# A nanobody against a phage head-tail joining protein

The starting design is a 120-residue nanobody (VHH) with no reliably predicted position on its target, a phage head-tail joining protein from Gammaproteobacteria. All structures and binding effects described here are computed predictions, not laboratory measurements.

Target sequence: MAYTKDDIDTLDEAIVSGELTVKINGREITYRSIDELLRVRRHVCRIIAKQHGIKSNPLSGIVTRLDRGIR

Starting design: QLQLVESGGGLVQAGGSMRLSCAASGTLIIALAGWHRQAPGKQRELVARIRGSSTSFDDSVKGRFTISRDNTKNTVYLQMNSLKVEDTAVYYCAALLMPYDDIPDPSLYWGQGTQVTVSS

Co-folded model of the target and the binder:
């Protein structure tokens, strides 16, 4: 089962609430710390981004950075 | 640079009211916020949480506390009414803060805490 935005919302609510037991991707898991939840959130975000169309044109994803003050 | 700035707190008689404020730095946006409290010798517990217009509360404060946000001030408020001696604790704001648009990875921040003392 792929991760969803609801899973991110569930993780965010747990993180702010201090709750280490969450149900995501159809499974209930008790994590060891808030730091672990933040790492899981980061991982899930990357997976969701991959699922939802980081199929952008490579050129549009490679934004010209001439405005970064190197000019 | 300050990330979360809490204000409010102090001494109040039982039955009274008090409002706590939690303001985020102007460049960081509150994505989700919660208020916790910790009485001496007890575990910190979540009291209230807000995401957008969606709110939730611990059963011990339902009907007495409300939580709201003012996006123009990037601030979250906890309105505490009908206060009881049992509400005496240090209250902490926790928030997931994110930079505008460019970073999908918010960080959790805590305020320094503010004492609320309810006398009988």

Numbering runs sequentially along each chain, without an antibody scheme. Target residues are always identified as such, and all others belong to the binder.

## CDR1, CDR3 and the target's arginines

A31→L + D105→N is predicted to improve binding and becomes the best design so far. The nanobody now takes a defined position, with L31 in CDR1 grazing target R41 and N105 in CDR3 just reaching target R42. Such light contacts do not explain the gain, and neither change can be credited alone.

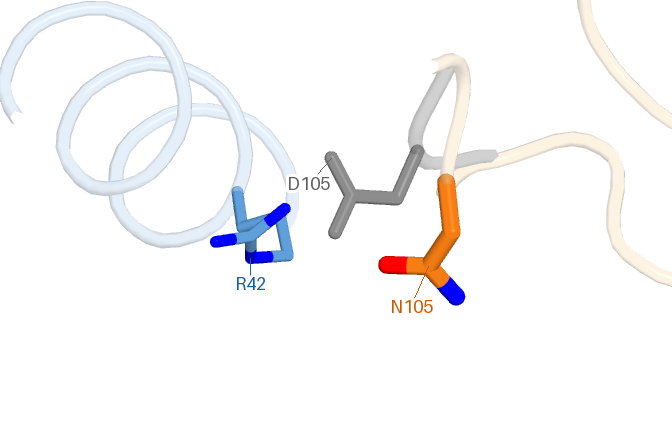
D105→N is shown beside target R42, with the old binder laid onto the new pose, the old side chain gray, the new one orange and the target blue. The close-ups each come from a single predicted structure, whose polar contacts are dashed; the text follows the consensus of the predictions, so the two can differ.

## CDR2 and CDR3 along the target's helices

With R49→N + A94→R, predicted affinity is much lower. R49 in CDR2 lies against target E13 and hydrogen-bonds to target S17, while A94 in CDR3 brushes target V16. The candidate has no dependable placement. Asparagine may lack the reach and charge to suit the glutamate, and arginine may be too bulky beside the valine.

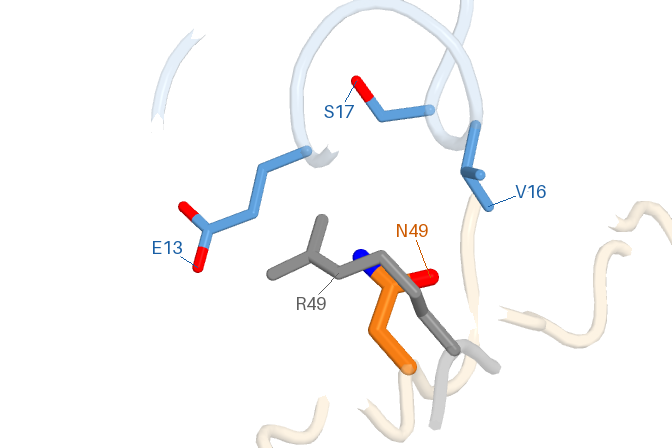
R49→N is shown with target E13, V16 and S17.

R51→V + P104→L is predicted to impair binding severely. R51 in CDR2 forms salt bridges with target D9 and E13, which valine cannot make. P104 has no consistent target contact, though its rigid ring may shape CDR3. Either loss could explain why the model no longer settles on a pose.

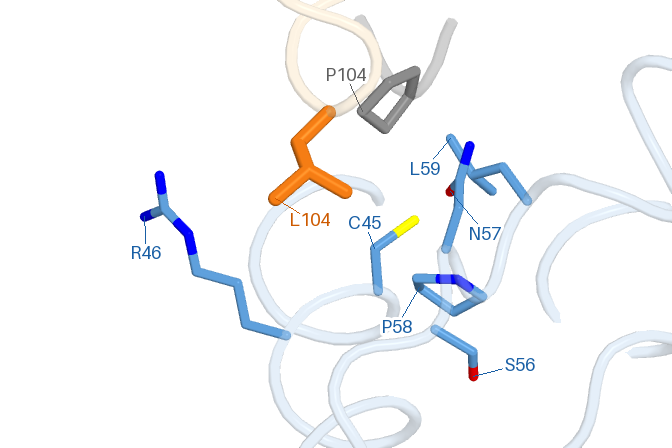
P104→L appears with nearby target residues, including C45, R46 and L59.

For L96→H + L108→Y, predicted affinity is far lower. These CDR3 leucines rest on the target, L96 against target D12 and L108 against a hydrophobic patch of target I15, V16 and I34. The candidate's placement is uncertain, possibly because flat, more polar rings fit these surfaces less well than leucine.

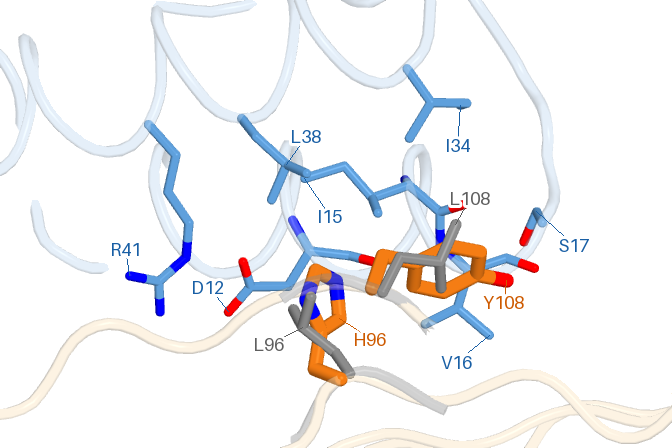
L96→H + L108→Y is laid onto the earlier pose near target D12, I15, V16 and I34.

M98→Y + N105→W is predicted to impair binding. In the best design so far, M98 sits against target V63 and N105 skims target R42. With two large aromatic side chains, which may crowd CDR3, no clear binding position emerges.

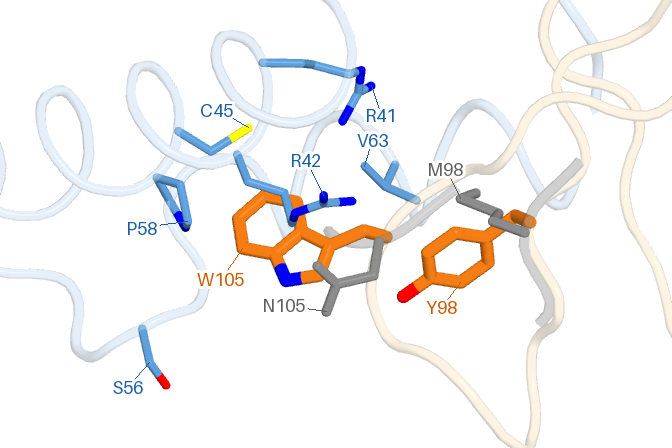
M98→Y + N105→W is overlaid on the earlier pose beside target R42, C45 and V63.

G52→Y + P106→Q sharply lowers predicted affinity. G52 makes no lasting contact, whereas P106 lies against target R41. Glycine permits unusual backbone angles and proline restricts them, so altered loop shapes may be why this candidate cannot be placed reliably.

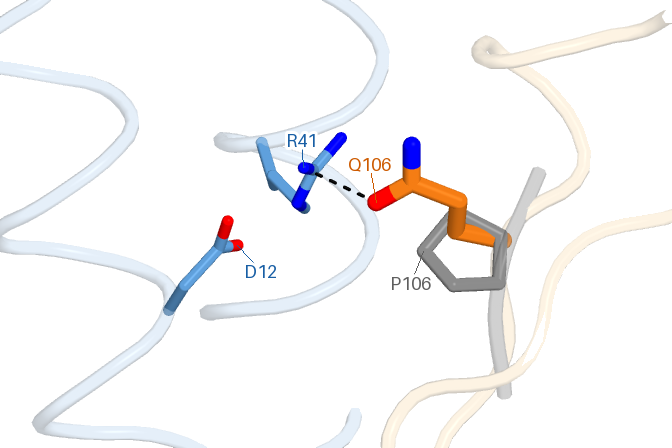
P106→Q is shown with target D12 and R41.

## CDR1 and CDR2 at the acidic face

Predicted affinity is lower with L32→Y + P106→Y. L32 in CDR1 contacts target D12, E13 and V16, and P106 meets target R41. The candidate lacks a settled pose, which suggests that one or both sites have little room for tyrosine.

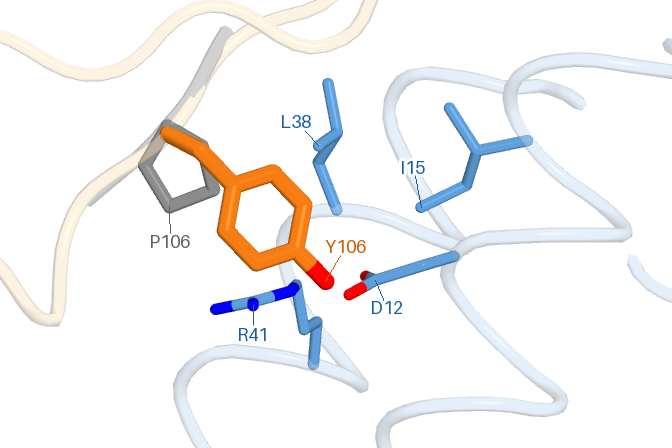
P106→Y is laid onto the earlier pose among target D12, I15, L38 and R41.

L32→K + R51→N leaves predicted affinity about the same and is not carried forward. In a shifted pose, K32 trades leucine's contacts with target E13 and V16 for salt bridges to target D9 and D12, but also approaches the positive charge of target R41. N51 hydrogen-bonds to target E13 in place of arginine's salt bridges. The charge pairing gained at one position may offset what is lost at the other.

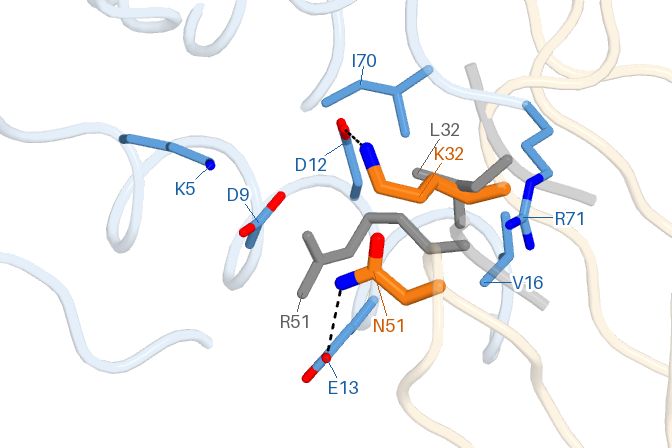
L32→K + R51→N appears with target residues including D9, D12, E13 and V16.

L32→D + Y100→P is predicted to impair binding greatly. Aspartate puts a negative charge where leucine meets target D12, E13 and V16, so repulsion is a plausible reason that the pose becomes uncertain. Y100 has no persistent contact, but proline there could also distort CDR3.

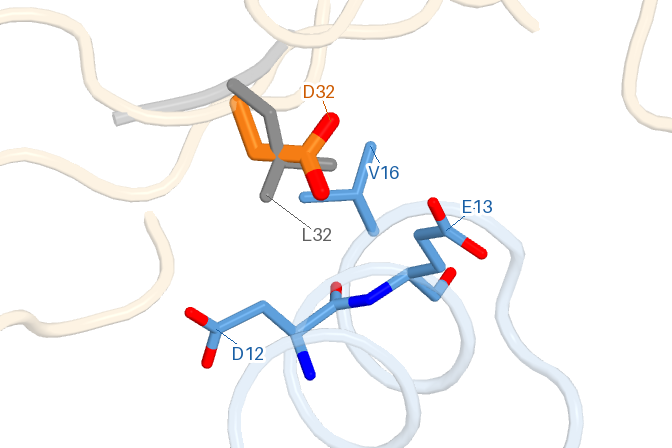
L32→D is superimposed on the earlier pose beside target D12, E13 and V16.

R51→Y alone lowers predicted affinity. Tyrosine cannot replace the salt bridges to target D9 and E13, and the nanobody loses its defined position. This isolates a contribution from R51, probably that of a positive charge facing the acidic surface.

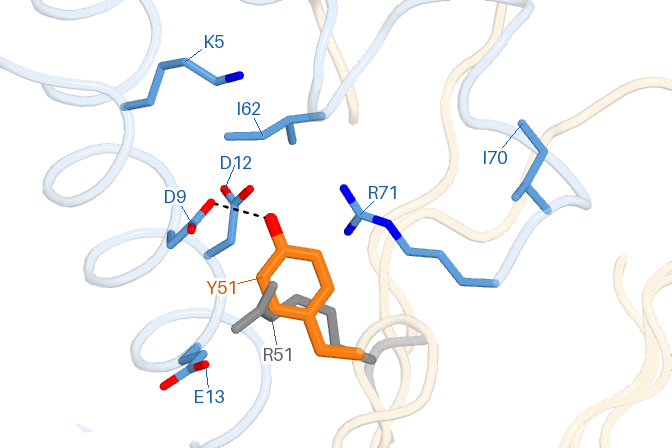
R51→Y is shown near target K5, D9, D12 and E13.

R51→W + Y100→N is predicted to impair binding. Tryptophan offers a broad surface but no charge to pair with target D9 and E13, and no reliable pose results. Y100 has no stable contact to lose, although an effect on its loop cannot be excluded.

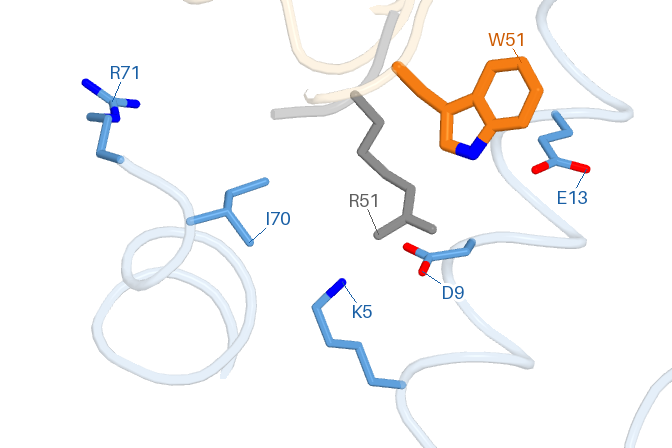
R51→W is shown near target K5, D9 and E13.

With L31→W + R51→Y, predicted affinity is lower. L31 only grazes target R41, and enlarging it does not make up for replacing R51 and its salt bridges. As with R51→Y alone, the placement is unresolved.

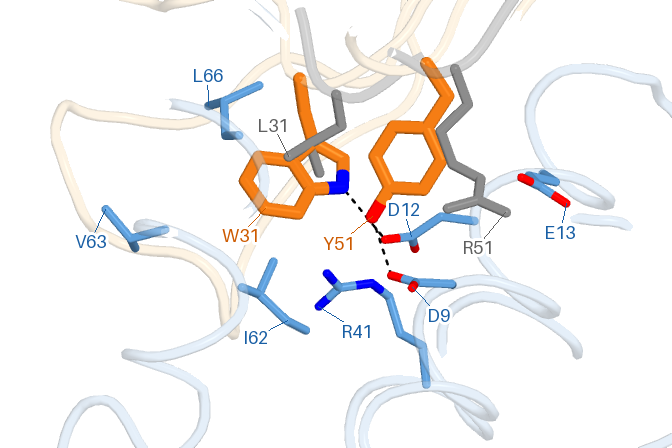
L31→W + R51→Y appears with target residues including D9, E13 and R41.

## CDR3 and the neighbouring loops

I103→Y is predicted to improve binding and joins the best design so far. The pose shifts, yet neither isoleucine nor tyrosine holds a consistent target contact at this stage, so direct contacts leave the gain unexplained.

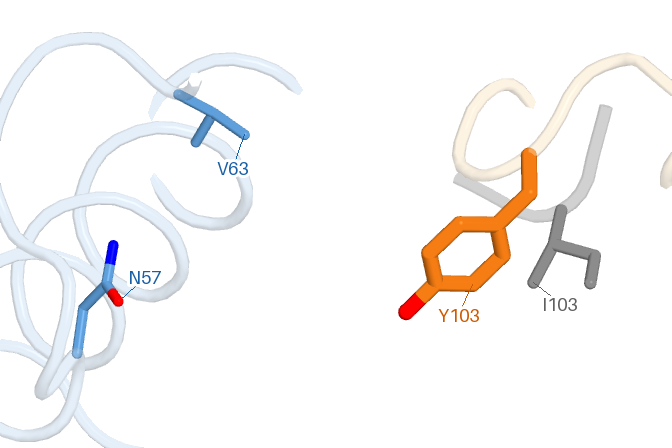
I103→Y is shown with target N57 and V63.

Against that design, L32→F + L96→Y gives much lower predicted affinity. L32 covers target D12, E13 and V16, and L96 also meets target D12. Two aromatic rings may overfill this shared space, and the candidate finds no clear position.

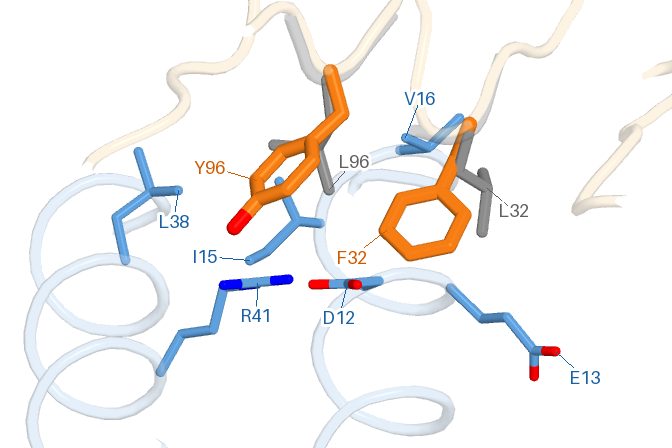
L32→F + L96→Y is laid onto the earlier pose near target D12, E13, V16 and R41.

N105→L + L108→F is predicted to impair binding heavily. N105 now rests against target R42, while L108 still covers target I15, V16 and I34. The candidate has no trustworthy pose. Phenylalanine is hydrophobic but may be the wrong shape for that patch, and leucine at 105 removes a polar partner for the arginine.

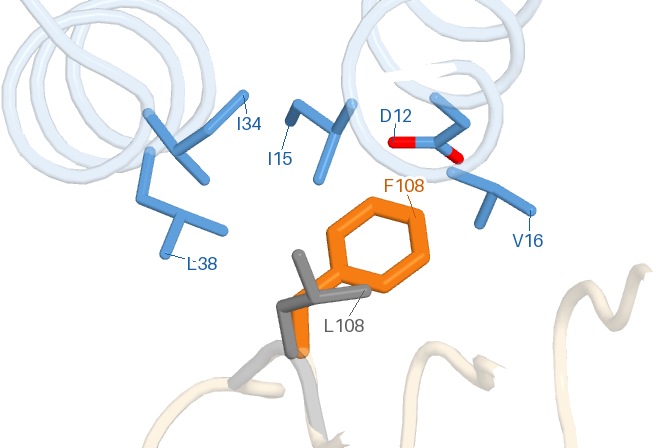
L108→F is overlaid on the earlier pose beside target I15, V16, I34 and L38.

Predicted affinity is far lower for R51→H + P106→Q. In the current pose, R51 touches target D9 and forms a salt bridge with target E13, and P106 lies against target R41. Histidine is shorter and mostly uncharged, and glutamine may loosen CDR3. Either could account for the uncertain placement.

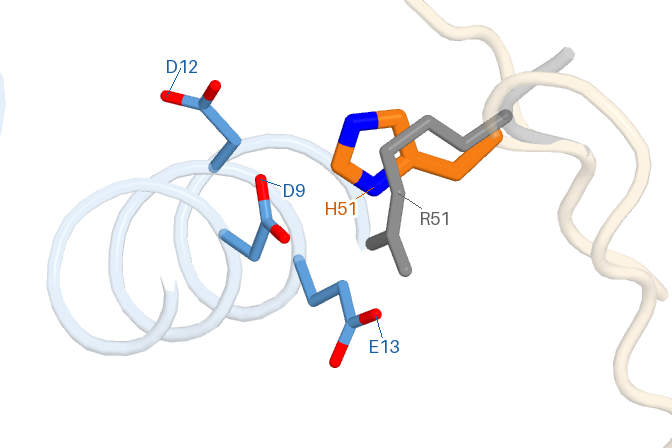
R51→H is superimposed on the earlier pose with target D9, D12 and E13.

R49→Y + R51→K lowers predicted affinity. The nanobody keeps a defined, though shifted, position. Y49 still touches target E13 but lacks arginine's salt bridge to it and the hydrogen bond to target S17, while K51 pairs with target D9. Neither position now balances the charge of target E13, which may be the cost.

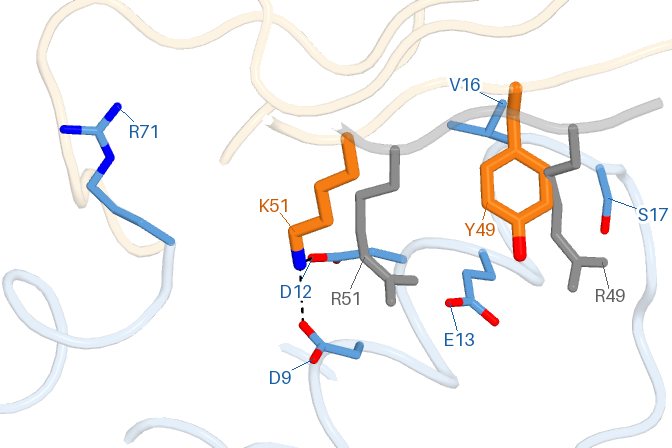
R49→Y + R51→K appears with target residues including D9, E13 and S17.

L32→A + S107→G is predicted to improve binding greatly, and both changes are kept. A32 retains contact with target D12 and V16 but gives up target E13, against which R51 now packs. R49 loses its hydrogen bond to target S17, and G107 drops serine's faint contact with target L38. Smaller side chains may let the loops settle more comfortably, although the two effects cannot be separated.

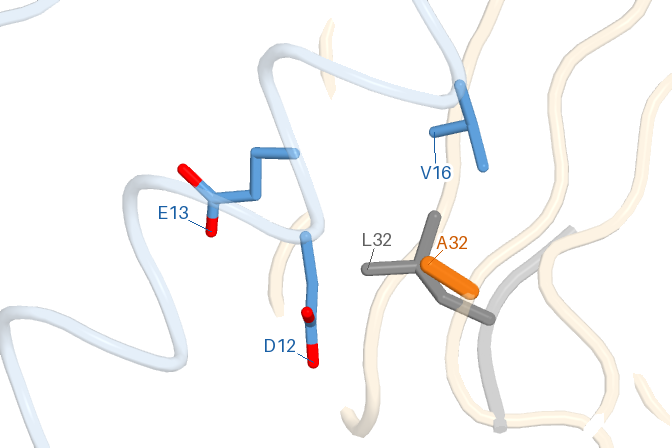
L32→A is shown with target D12, E13 and V16.

With F57→Y + P106→A, predicted affinity is higher, and this candidate becomes the best design so far. Position 57 has no regular target contact before or after. Where proline lay against target R41, A106 only brushes target L38 and R41. The pose shifts: L96 reaches target R41, and Y103 gains contact with target I8 and a backbone hydrogen bond to target R41. Meanwhile A32 leaves target D12, and L96 leaves target I15. Alanine may give CDR3 room to rearrange that glutamine and tyrosine do not, but Y57 could also contribute.

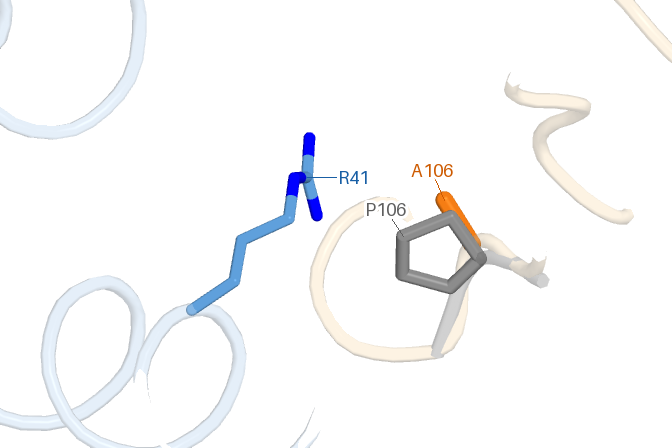
P106→A is shown beside target R41, with the old binder laid onto the new pose.

## The whole interface

The best design overall carries A31→L + L32→A + F57→Y + I103→Y + D105→N + P106→A + S107→G. Its predicted affinity is far higher than that of the starting design, and its interface is modelled with confidence.

Final design: QLQLVESGGGLVQAGGSMRLSCAASGTLIILAAGWHRQAPGKQRELVARIRGSSTSYDDSVKGRFTISRDNTKNTVYLQMNSLKVEDTAVYYCAALLMPYDDYPNAGLYWGQGTQVTVSS

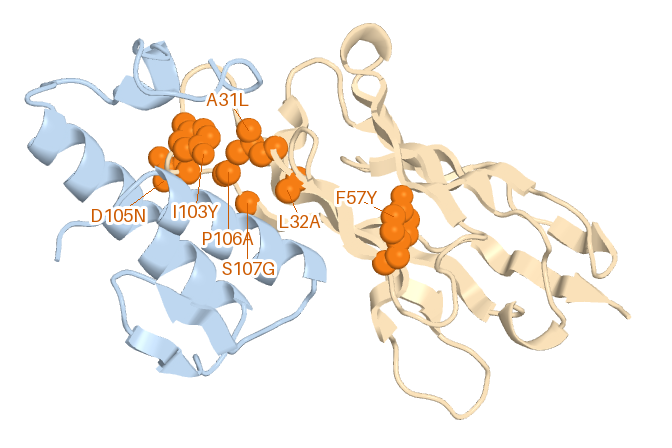
The whole final complex is shown with the target pale blue, the binder pale orange and the side chains that differ from the start as orange spheres.

The predictions favor long, positive side chains facing the target's acidic helix: R49 pairs with target E13, and R51 with target D9 and E13, despite the nearby positive charge of target K5. Beside them, compact nonpolar residues are favored, with A32 on target V16, L96 against target D12 and R41, and L108 on target I15, V16 and I34. Framework residues H36 and L46, never varied, contact target S17, and H36 hydrogen-bonds to the backbone of target V16.

Along the target's arginine-rich helix, the favored arrangement combines packing with neutral hydrogen-bonding groups. Y103 lies against target I8, R41, C45 and L59 and hydrogen-bonds to target R41. P104 rests on target R42 and C45, N105 hydrogen-bonds to target R42, and small residues follow at 106 and 107.

The predictions argue against removing CDR2's positive charge without compensation, placing an acid at binder position 32, or introducing aromatic rings at binder positions 32, 96 and 108. Apart from R51→Y, these warnings rest on paired changes, so they apply most firmly to the combinations tried.